# A nanobody against a betaproteobacterial DUF4426 protein

The surface this nanobody covers is made mostly of loops, with short stretches of strand between them. One loop presents lysine, glutamate and asparagine, another is rich in basic residues and proline, and small hydrophobic side chains lie nearby. It belongs to a DUF4426 domain-containing protein from Betaproteobacteria, and the sequence shown may be just one domain.

Target: MPRLISRSLALLALFALATSAPAAGNLAPQTSSQSSVTVKVTPQSLAGAEWAFELVFDTHTQDLKDEPLNSAVLVVDGGAPSAATDWKGDAPGGHHRKGVLRFKAPPGSAANVELRLKRPAESAPRVFRWQLR

Starting nanobody: QVQLQESGGGLVQAGGSLRLSCAASRSLTGVLFLNWYRQPPGMQRELVATIGGTGSTIYADSVKGRFTISRDRARNTVYLQMNSLKPEDTGVYYCNAVTLSATPSGFADYWGQGTQVTVSS

Folding the sequences together gives this model.
Amino acid sequence: MPRLISRSLALLALFALATSAPAAGNLAPQTSSQSSVTVKVTPQSLAGAEWAFELVFDTHTQDLKDEPLNSAVLVVDGGAPSAATDWKGDAPGGHHRKGVLRFKAPPGSAANVELRLKRPAESAPRVFRWQLR
Amino acid sequence: QVQLQESGGGLVQAGGSLRLSCAASRSLTGVLFLNWYRQPPGMQRELVATIGGTGSTIYADSVKGRFTISRDRARNTVYLQMNSLKPEDTGVYYCNAVTLSATPSGFADYWGQGTQVTVSS
């Protein structure tokens, strides 16, 4: 009798490990196309102390002078917006720019992640969403 | 919470120059970018120039090569140097600051009251 309870607890531990696996499919790239500029945002890492997002800007008509470090906020589970901490990417200018934008990870687990990007001369920010849970 | 005050407008002959100033009531720390807009008589307000936090600048095609946006961080002031002025540059010029905010969008805009620029032929 008591040894069967111990085996059931071991199965629960295996089930708990399976439920901790990251939901990689929920990190699909999000794309916004408007004002002749396409922005694609791909989460690179949503684990650890820093979260990273790849941004790709493409246009046929504009000179891309965005400053992503100063133009994006992260909103997690409807919480307070937080600013980016780092940007490493292509210099301002040109018709194609790529880089990685980093944020301090919020405390606790996250269900809904929103990256909002305010582009120059655009009245509304662009919004990119992921549901992790 | 941030108040913006434009100055330096006035009447000027075509081909002349003006320098607009926009003073902020407090430090512009946390400002994402600063803009000059203008509203020509009977028309909608239009973007003239932008300066970002790292100093990157954007200009409307109609003013490129004639106007320069700049910023004095120590004085909490944004400037618009306007050279080779044309009658088409006539309008009310507005300073605008964009900041992070706790609003649902995550951003807030602050506007000055505007300064009139009139370019006579």
């Amino acid at each position: 009798m008591p040894r069967l309870i111990s085996r059931s607890l071991a199965l629960l531990a295996l089930f708990a490990l399976a439920t901790s696996a990251p939901a990689a499919g929920n990190l699909a790239p999000q794309t916004s196309s408007q004002s002749s500029v396409t922005v694609k945002v791909t989460p690179q890492s949503l684990a650890g102390a820093e979260w990273a997002f790849e941004l790709v800007f493409d246009t046929h008509t504009q000179d891309l002078k965005d400053e992503p470090l100063n133009s994006a906020v992260l909103v997690v589970d409807g919480g307070a917006p937080s600013a980016a901490t780092d940007w490493k990417g292509d210099a301002p200018g040109g018709h194609h720019r790529k880089g990685v934008l980093r944020f301090k990870a919020p405390p606790g687990s996250a269900a809904n992640v929103e990256l909002r990007l305010k582009r120059p001369a655009e009245s509304a920010p662009r919004v990119f969403r992921w549901q992790l849970r | 919470q941030v108040q913006l005050q434009e100055s330096g407008g006035g009447l000027v002959q075509a081909g002349g120059s003006l320098r607009l100033s926009c003073a902020a009531s407090r430090s512009l720390t946390g400002v994402l970018f600063l803009n000059w807009y203008r509203q020509p008589p009977g028309m909608q307000r239009e973007l003239v120039a932008t300066i970002g936090g790292t100093g990157s600048t954007i200009y409307a095609d109609s003013v490129k090569g004639r106007f320069t946006i700049s910023r004095d961080r120590a004085r909490n002031t944004v400037y618009l140097q306007m050279n080779s002025l044309k009658p088409e540059d006539t309008g009310v010029y507005y300073c605008n600051a964009v900041t992070l905010s706790a609003t649902p969008s995550g951003f807030a805009d602050y506007w000055g009251q505007g300064t009139q620029v009139t370019v006579s032929s």

All structures and rankings here come from computation, and no affinity has been measured. Numbering runs sequentially along each chain, without an antibody numbering scheme. Substitutions are always in the nanobody, and each design is compared with its parent, the best design up to that point.

## CDR3, CDR1 and the surface around the target's K118

The first design carries D109S in CDR3, replacing an aspartate that only grazes the target's K118. It ranks lower than the parent. The serine finds no lasting partner, and the nanobody's S56 loses its hold on the target's E67. A negative charge near a lysine may help even without close contact.

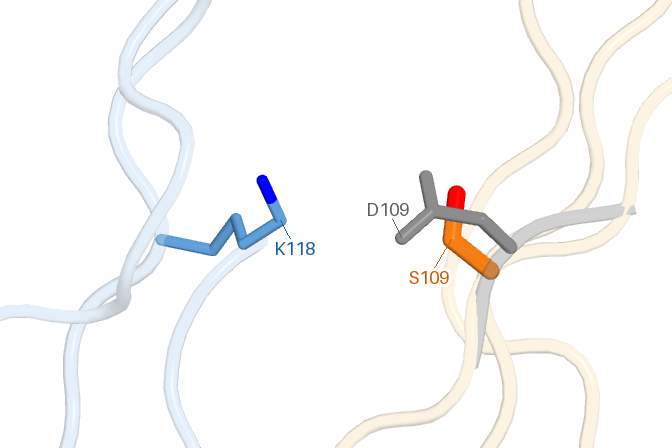
D109S beside the target's K118, with the old side chain gray, the new one orange and target residues blue. Only one of the repeated predictions is pictured each time, with dashes for its possible hydrogen bonds; the text goes by what most predictions agree on, which may be fewer bonds.

G106Y replaces a CDR3 glycine lying at the fringe of the target's V73, P81 and R116. The design ranks far lower, and no reliable binding arrangement emerges. Glycine needs little room and allows unusual backbone angles, and either property could matter in this loop.

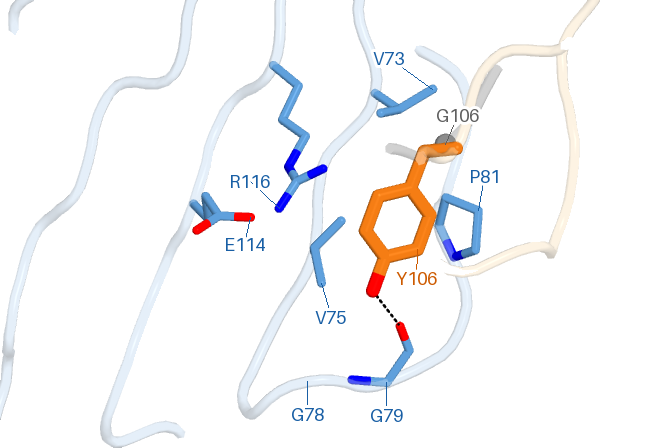
G106Y with nearby target residues, including V73, P81 and R116.

The next design combines F33W in CDR1 with A102R in CDR3. The phenylalanine rests against the target's K118, while the alanine just reaches its P81. The pair is predicted to strengthen binding, and this design becomes the parent. W33 lies against the target's D66, E67 and P120, whereas R102 stays peripheral. The nanobody's S56 shifts from the target's E67 to K65. The larger indole may help by bridging two target loops, although its effect cannot be separated from the arginine's.

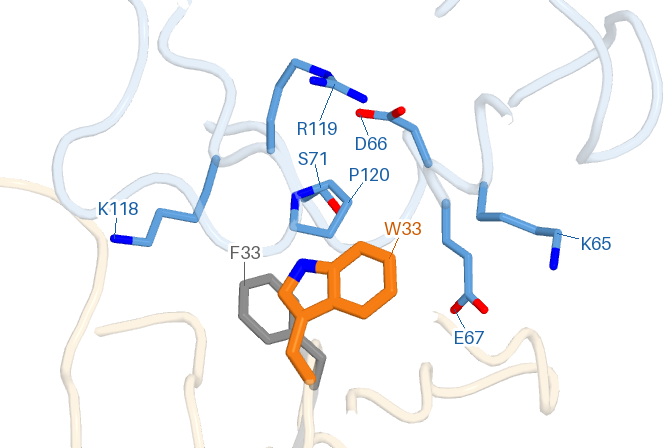
F33W among the target's K65, D66, E67, S71, K118, R119 and P120.

## CDR2, CDR1 and the loop bearing the target's E67

G53K and S56H both alter CDR2, where the glycine makes a backbone hydrogen bond to the target's E67 and the serine touches its K65. Predicted binding weakens sharply. K53 keeps the bond and reaches the target's N70, and H56 engages E67 and P92, but the nanobody's F107 loses the target's A72. The added bulk may disturb how the whole nanobody sits, despite the new local contacts.

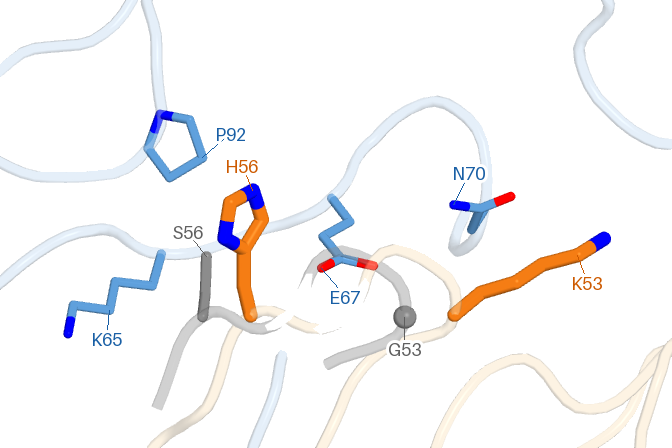
S56H and G53K with the target's K65, E67, N70 and P92.

W33Q with G53S changes the tryptophan lying across the target's D66, E67 and P120, together with the glycine bonded to E67. This design ranks lower, and the nanobody shifts on the target. Q33 hydrogen-bonds to the backbone of the target's N70, while the backbone bonds from nanobody positions 53 and 54 to E67 disappear. A new salt bridge, from the nanobody's D61 to the target's K65, apparently does not make up for the disruption.

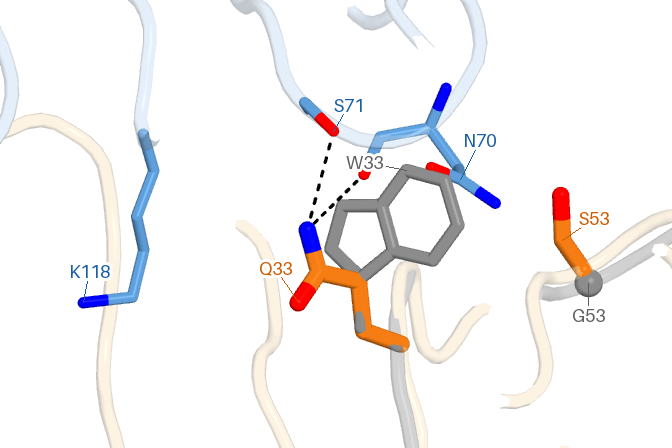
W33Q and G53S near the target's N70, S71 and K118, with the old binder laid onto the new pose.

G53A and G106P replace two glycines, the first bonded to the target's E67 and the second skirting its V73, P81 and R116. The design falls far below the parent and cannot be placed on the target with confidence. Both substitutions restrict the backbone, proline especially, so the loops may struggle to adopt their binding shapes.

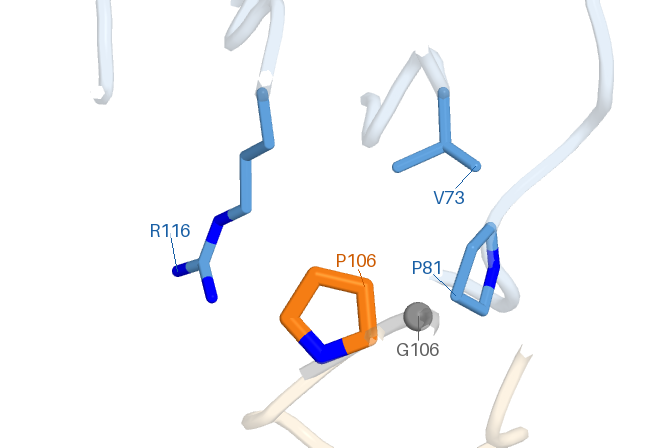
G106P with the target's V73, P81 and R116.

In the following design, W33H changes the ring against the target's D66, E67 and P120, and R102E reverses a charge at the edge of its P81. A large loss of binding is predicted. H33 touches only the target's N70, E102 remains peripheral, and the nanobody's L32, T54 and S56 all lose contacts. Histidine may be too small to bridge the loops, though the charge reversal could also contribute.

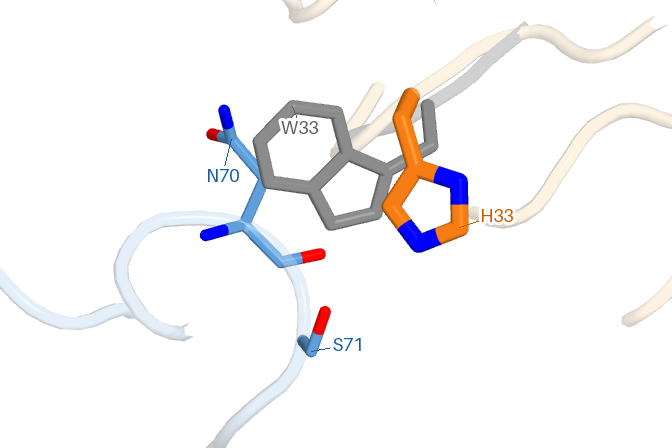
W33H near the target's N70 and S71, with the old binder laid onto the new pose.

W33Y alone exchanges that same tryptophan, with its contacts to the target's D66, E67 and P120, for tyrosine. It ranks lower. Y33 lies against the target's S71, K118, R119 and P120 and hydrogen-bonds to the K118 backbone. These reasonable contacts do not explain the result, but the comparison shows a predicted preference for tryptophan, perhaps for its broader face.

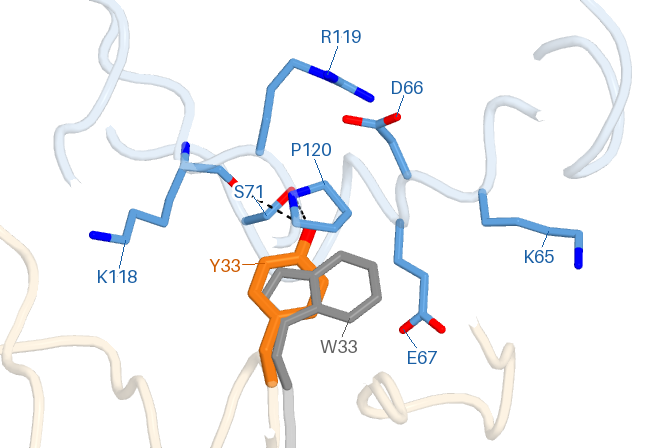
W33Y among the target's K65, D66, E67, S71, K118, R119 and P120.

## The flanks of the interface

L32G removes a CDR1 side chain that rests on the target's N70 and S71. The design ranks higher and takes over as parent. G32 hardly reaches N70, but the nanobody's W33 gains a hydrogen bond to the target's K118 backbone, and its L100 now meets the target's S71. Leucine may have been a poor match for these polar residues, or its removal may let neighbouring side chains settle better.

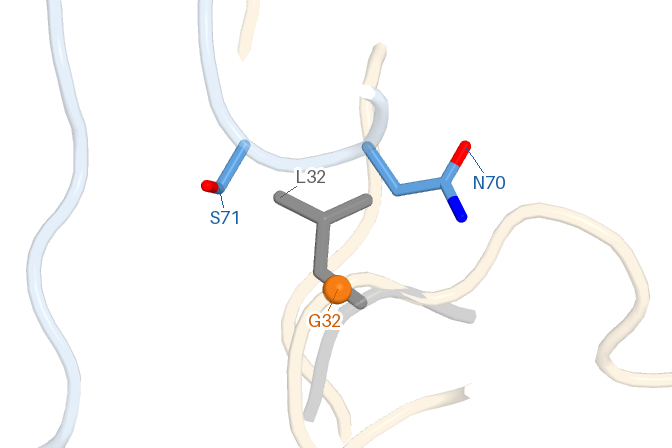
L32G beside the target's N70 and S71.

T103Y enlarges a CDR3 residue that brushes the target's P81. The ranking is essentially unchanged, so the parent is retained. Tyrosine makes the same glancing contact, which suggests that the extra bulk points away from the interface.

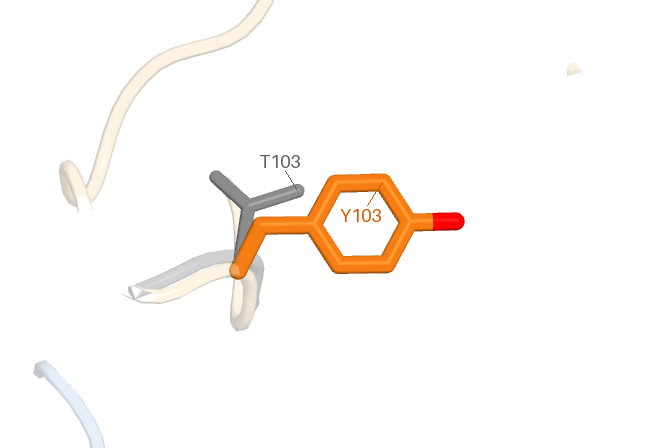
T103Y, with no target residue close enough to be drawn.

I58W replaces the CDR2 isoleucine that sits against the target's K65 and P120. It is predicted to weaken binding. The tryptophan holds no consistent contact with the target. A compact, branched side chain probably fits against the lysine's hydrocarbon stem and the proline ring in a way that a flat indole cannot.

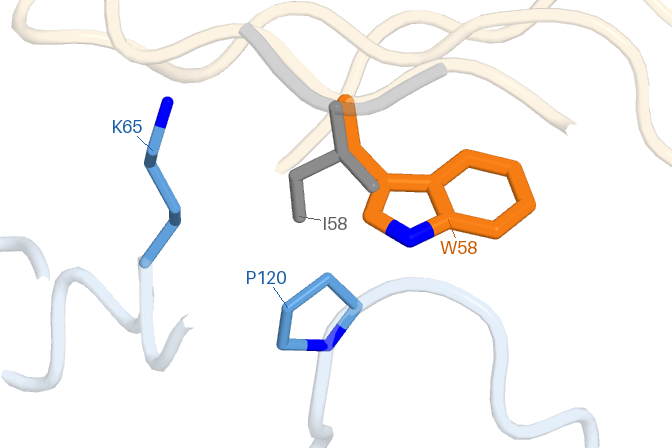
I58W with the target's K65 and P120.

S56Y puts a ring in place of the serine touching the target's K65. The parent ranks higher than this design. Y56 contacts both K65 and E67, while the nanobody's W33 trades the target's D66 and E67 for S71, K118 and R119 and loses its hydrogen bond to K118. As the earlier histidine also suggested, there may be too little room for a ring at position 56.

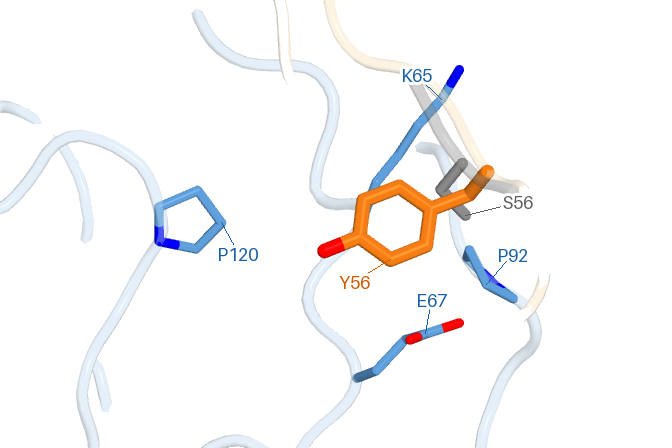
S56Y with the target's K65, E67, P92 and P120.

## CDR3 and its neighbours across the target's strands

V98F and S105Y are made together in CDR3. The valine contacts the target's K118, and the serine makes a backbone hydrogen bond to its R116. This design ranks higher and is carried forward as the parent. F98 covers the target's S71 as well as K118, Y105 keeps the backbone bond and adds contact with P125, and the nanobody's L100 reaches V73. The target's K118 loses its hydrogen bond from W33 and a salt bridge that D109 had formed in the parent. Rings pair well with proline and with the stem of lysine, so broader packing may outweigh those losses, though neither substitution can be credited alone.

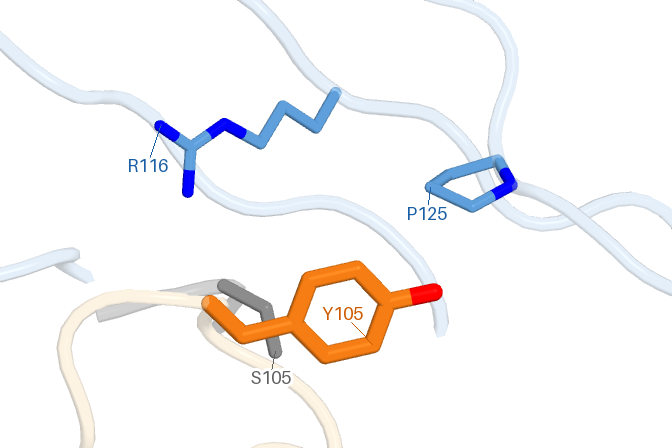
S105Y with the target's R116 and P125.

G53S, now on its own, adds a small polar side chain to the glycine bonded to the target's E67. Weaker binding is predicted. S53 preserves the backbone bond and adds hydrogen bonds to E67 and N70, but the nanobody's F98 and F107 lose the target's S71, and F107 also loses A72. Even a small side chain here seems able to unsettle CDR3 packing.

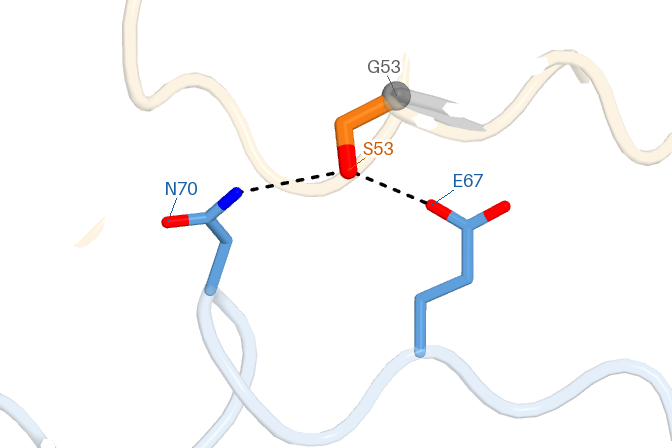
G53S with the target's E67 and N70.

V31I and I58L are both conservative substitutions. The CDR1 valine grazes the target's N70, and the isoleucine lies against its K65 and P120. The design ranks lower. I31 has no stable partner, L58 only skims the target's D63, K65 and P120, and several CDR3 contacts disappear. Together with I58W, this suggests that shape matters at position 58 as well as hydrophobicity, although V31I may share the cost.

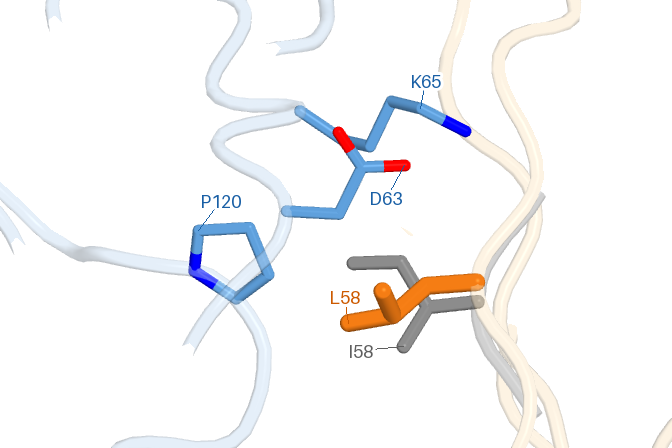
I58L with the target's D63, K65 and P120.

V31L with G106L changes the valine near the target's N70 and the glycine bordering its V73, P81 and R116. The ranking drops steeply, and the nanobody sits differently. L31 makes no lasting contact and L106 only brushes P81, while the nanobody's F98 and L100 lose contacts with the target's S71, N70 and A83. Given the results with tyrosine and proline, position 106 is the likelier source of the drop.

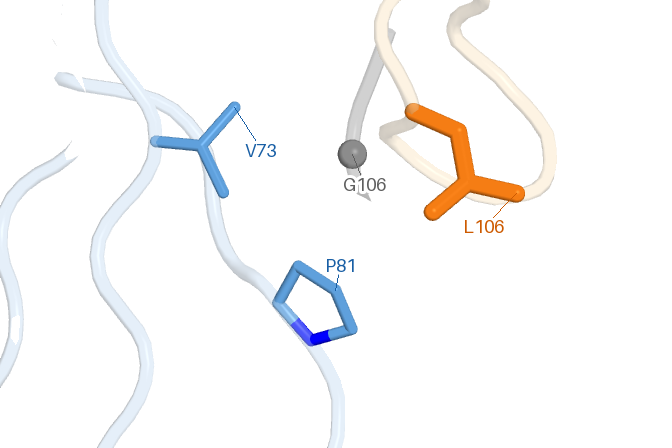
G106L with the target's V73 and P81.

G53E and P104Y replace residues that make backbone hydrogen bonds, the glycine to the target's E67 and the proline to its R116. The combination is predicted to weaken binding. E53 keeps its bond, but Y104 loses the one to R116 and remains only loosely near it and P81. Proline may have held the CDR3 turn in position, and the new glutamate also brings a like charge close to E67.

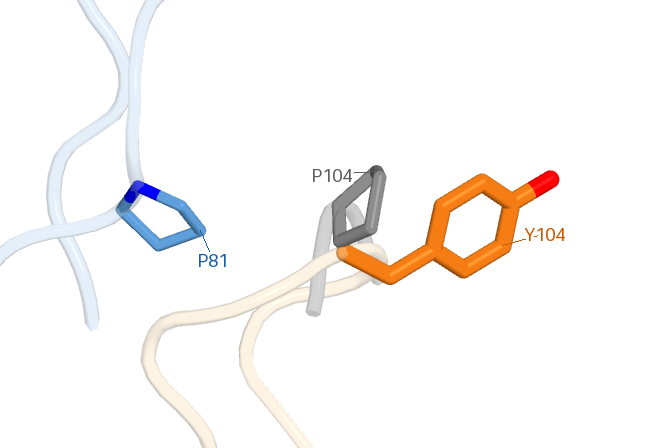
P104Y near the target's P81.

G53A with F98Y adds a methyl group to the glycine bonded to the target's E67 and a hydroxyl to the ring covering its S71 and K118. This design ranks below the parent. A53 retains the backbone bond and Y98 still touches K118, but not S71. The nanobody's L100 loses the target's V73 and A83, and its F107 loses A72. Either addition could loosen CDR3, and the pattern resembles that of G53S alone.

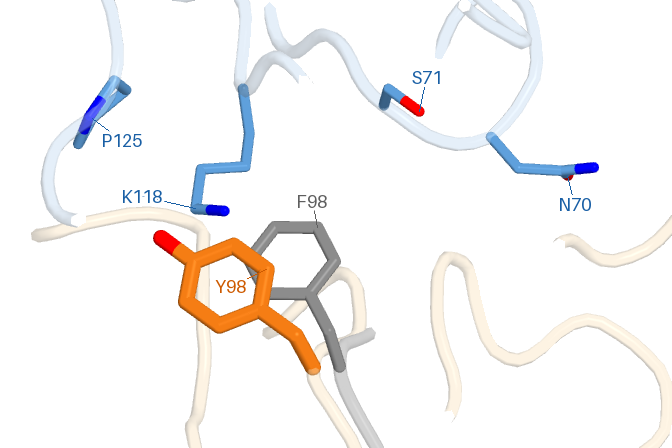
F98Y with the target's N70, S71, K118 and P125.

## The recognition surface as a whole

The best design is the one that introduced V98F and S105Y, and it also carries L32G, F33W and A102R. It ranks far higher than the starting nanobody, and its interface is predicted with confidence.

Final nanobody: QVQLQESGGGLVQAGGSLRLSCAASRSLTGVGWLNWYRQPPGMQRELVATIGGTGSTIYADSVKGRFTISRDRARNTVYLQMNSLKPEDTGVYYCNAFTLSRTPYGFADYWGQGTQVTVSS

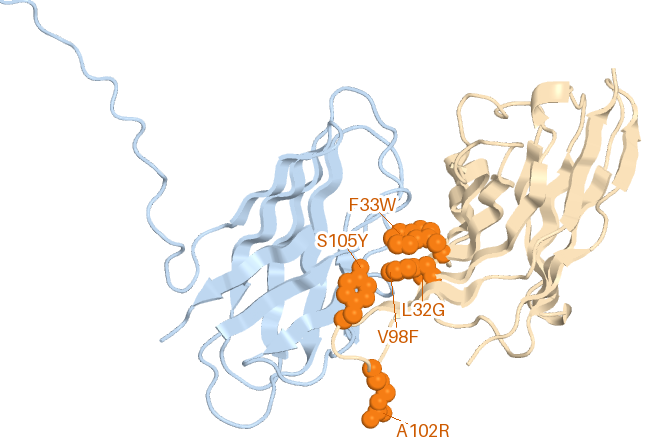
The final complex, with the target pale blue, the nanobody pale orange and side chains that differ from the start as orange spheres.

The predictions favor a polar grip on one target loop beside a broad patch of aromatic and aliphatic packing. In CDR2, G53, T54 and S56 hydrogen-bond to the target's E67, and T57 makes a backbone bond to its K65. Glycine is preferred at position 53, a small polar residue at 56, and isoleucine at 58 against the target's K65 and P120. Framework L47 adds contact with the target's A121.

Tryptophan is favored at position 33, where it finally covers the target's S71, K118, R119 and P120, with glycine beside it at 32. In CDR3, the rings of F98, Y105 and F107, together with L100, spread over a target surface that includes S71, V73, A83, K118 and P125. P104 and Y105 make backbone bonds to the target's R116, and G106 probably lets the loop fit. Aspartate was preferred to serine at 109, while position 103 tolerates tyrosine without gain.

The predictions argue against replacing glycine at 53 or 106, shrinking the ring at 33, and placing rings at 56 or 58. They also discourage adding a local hydrogen bond at the expense of CDR3 packing.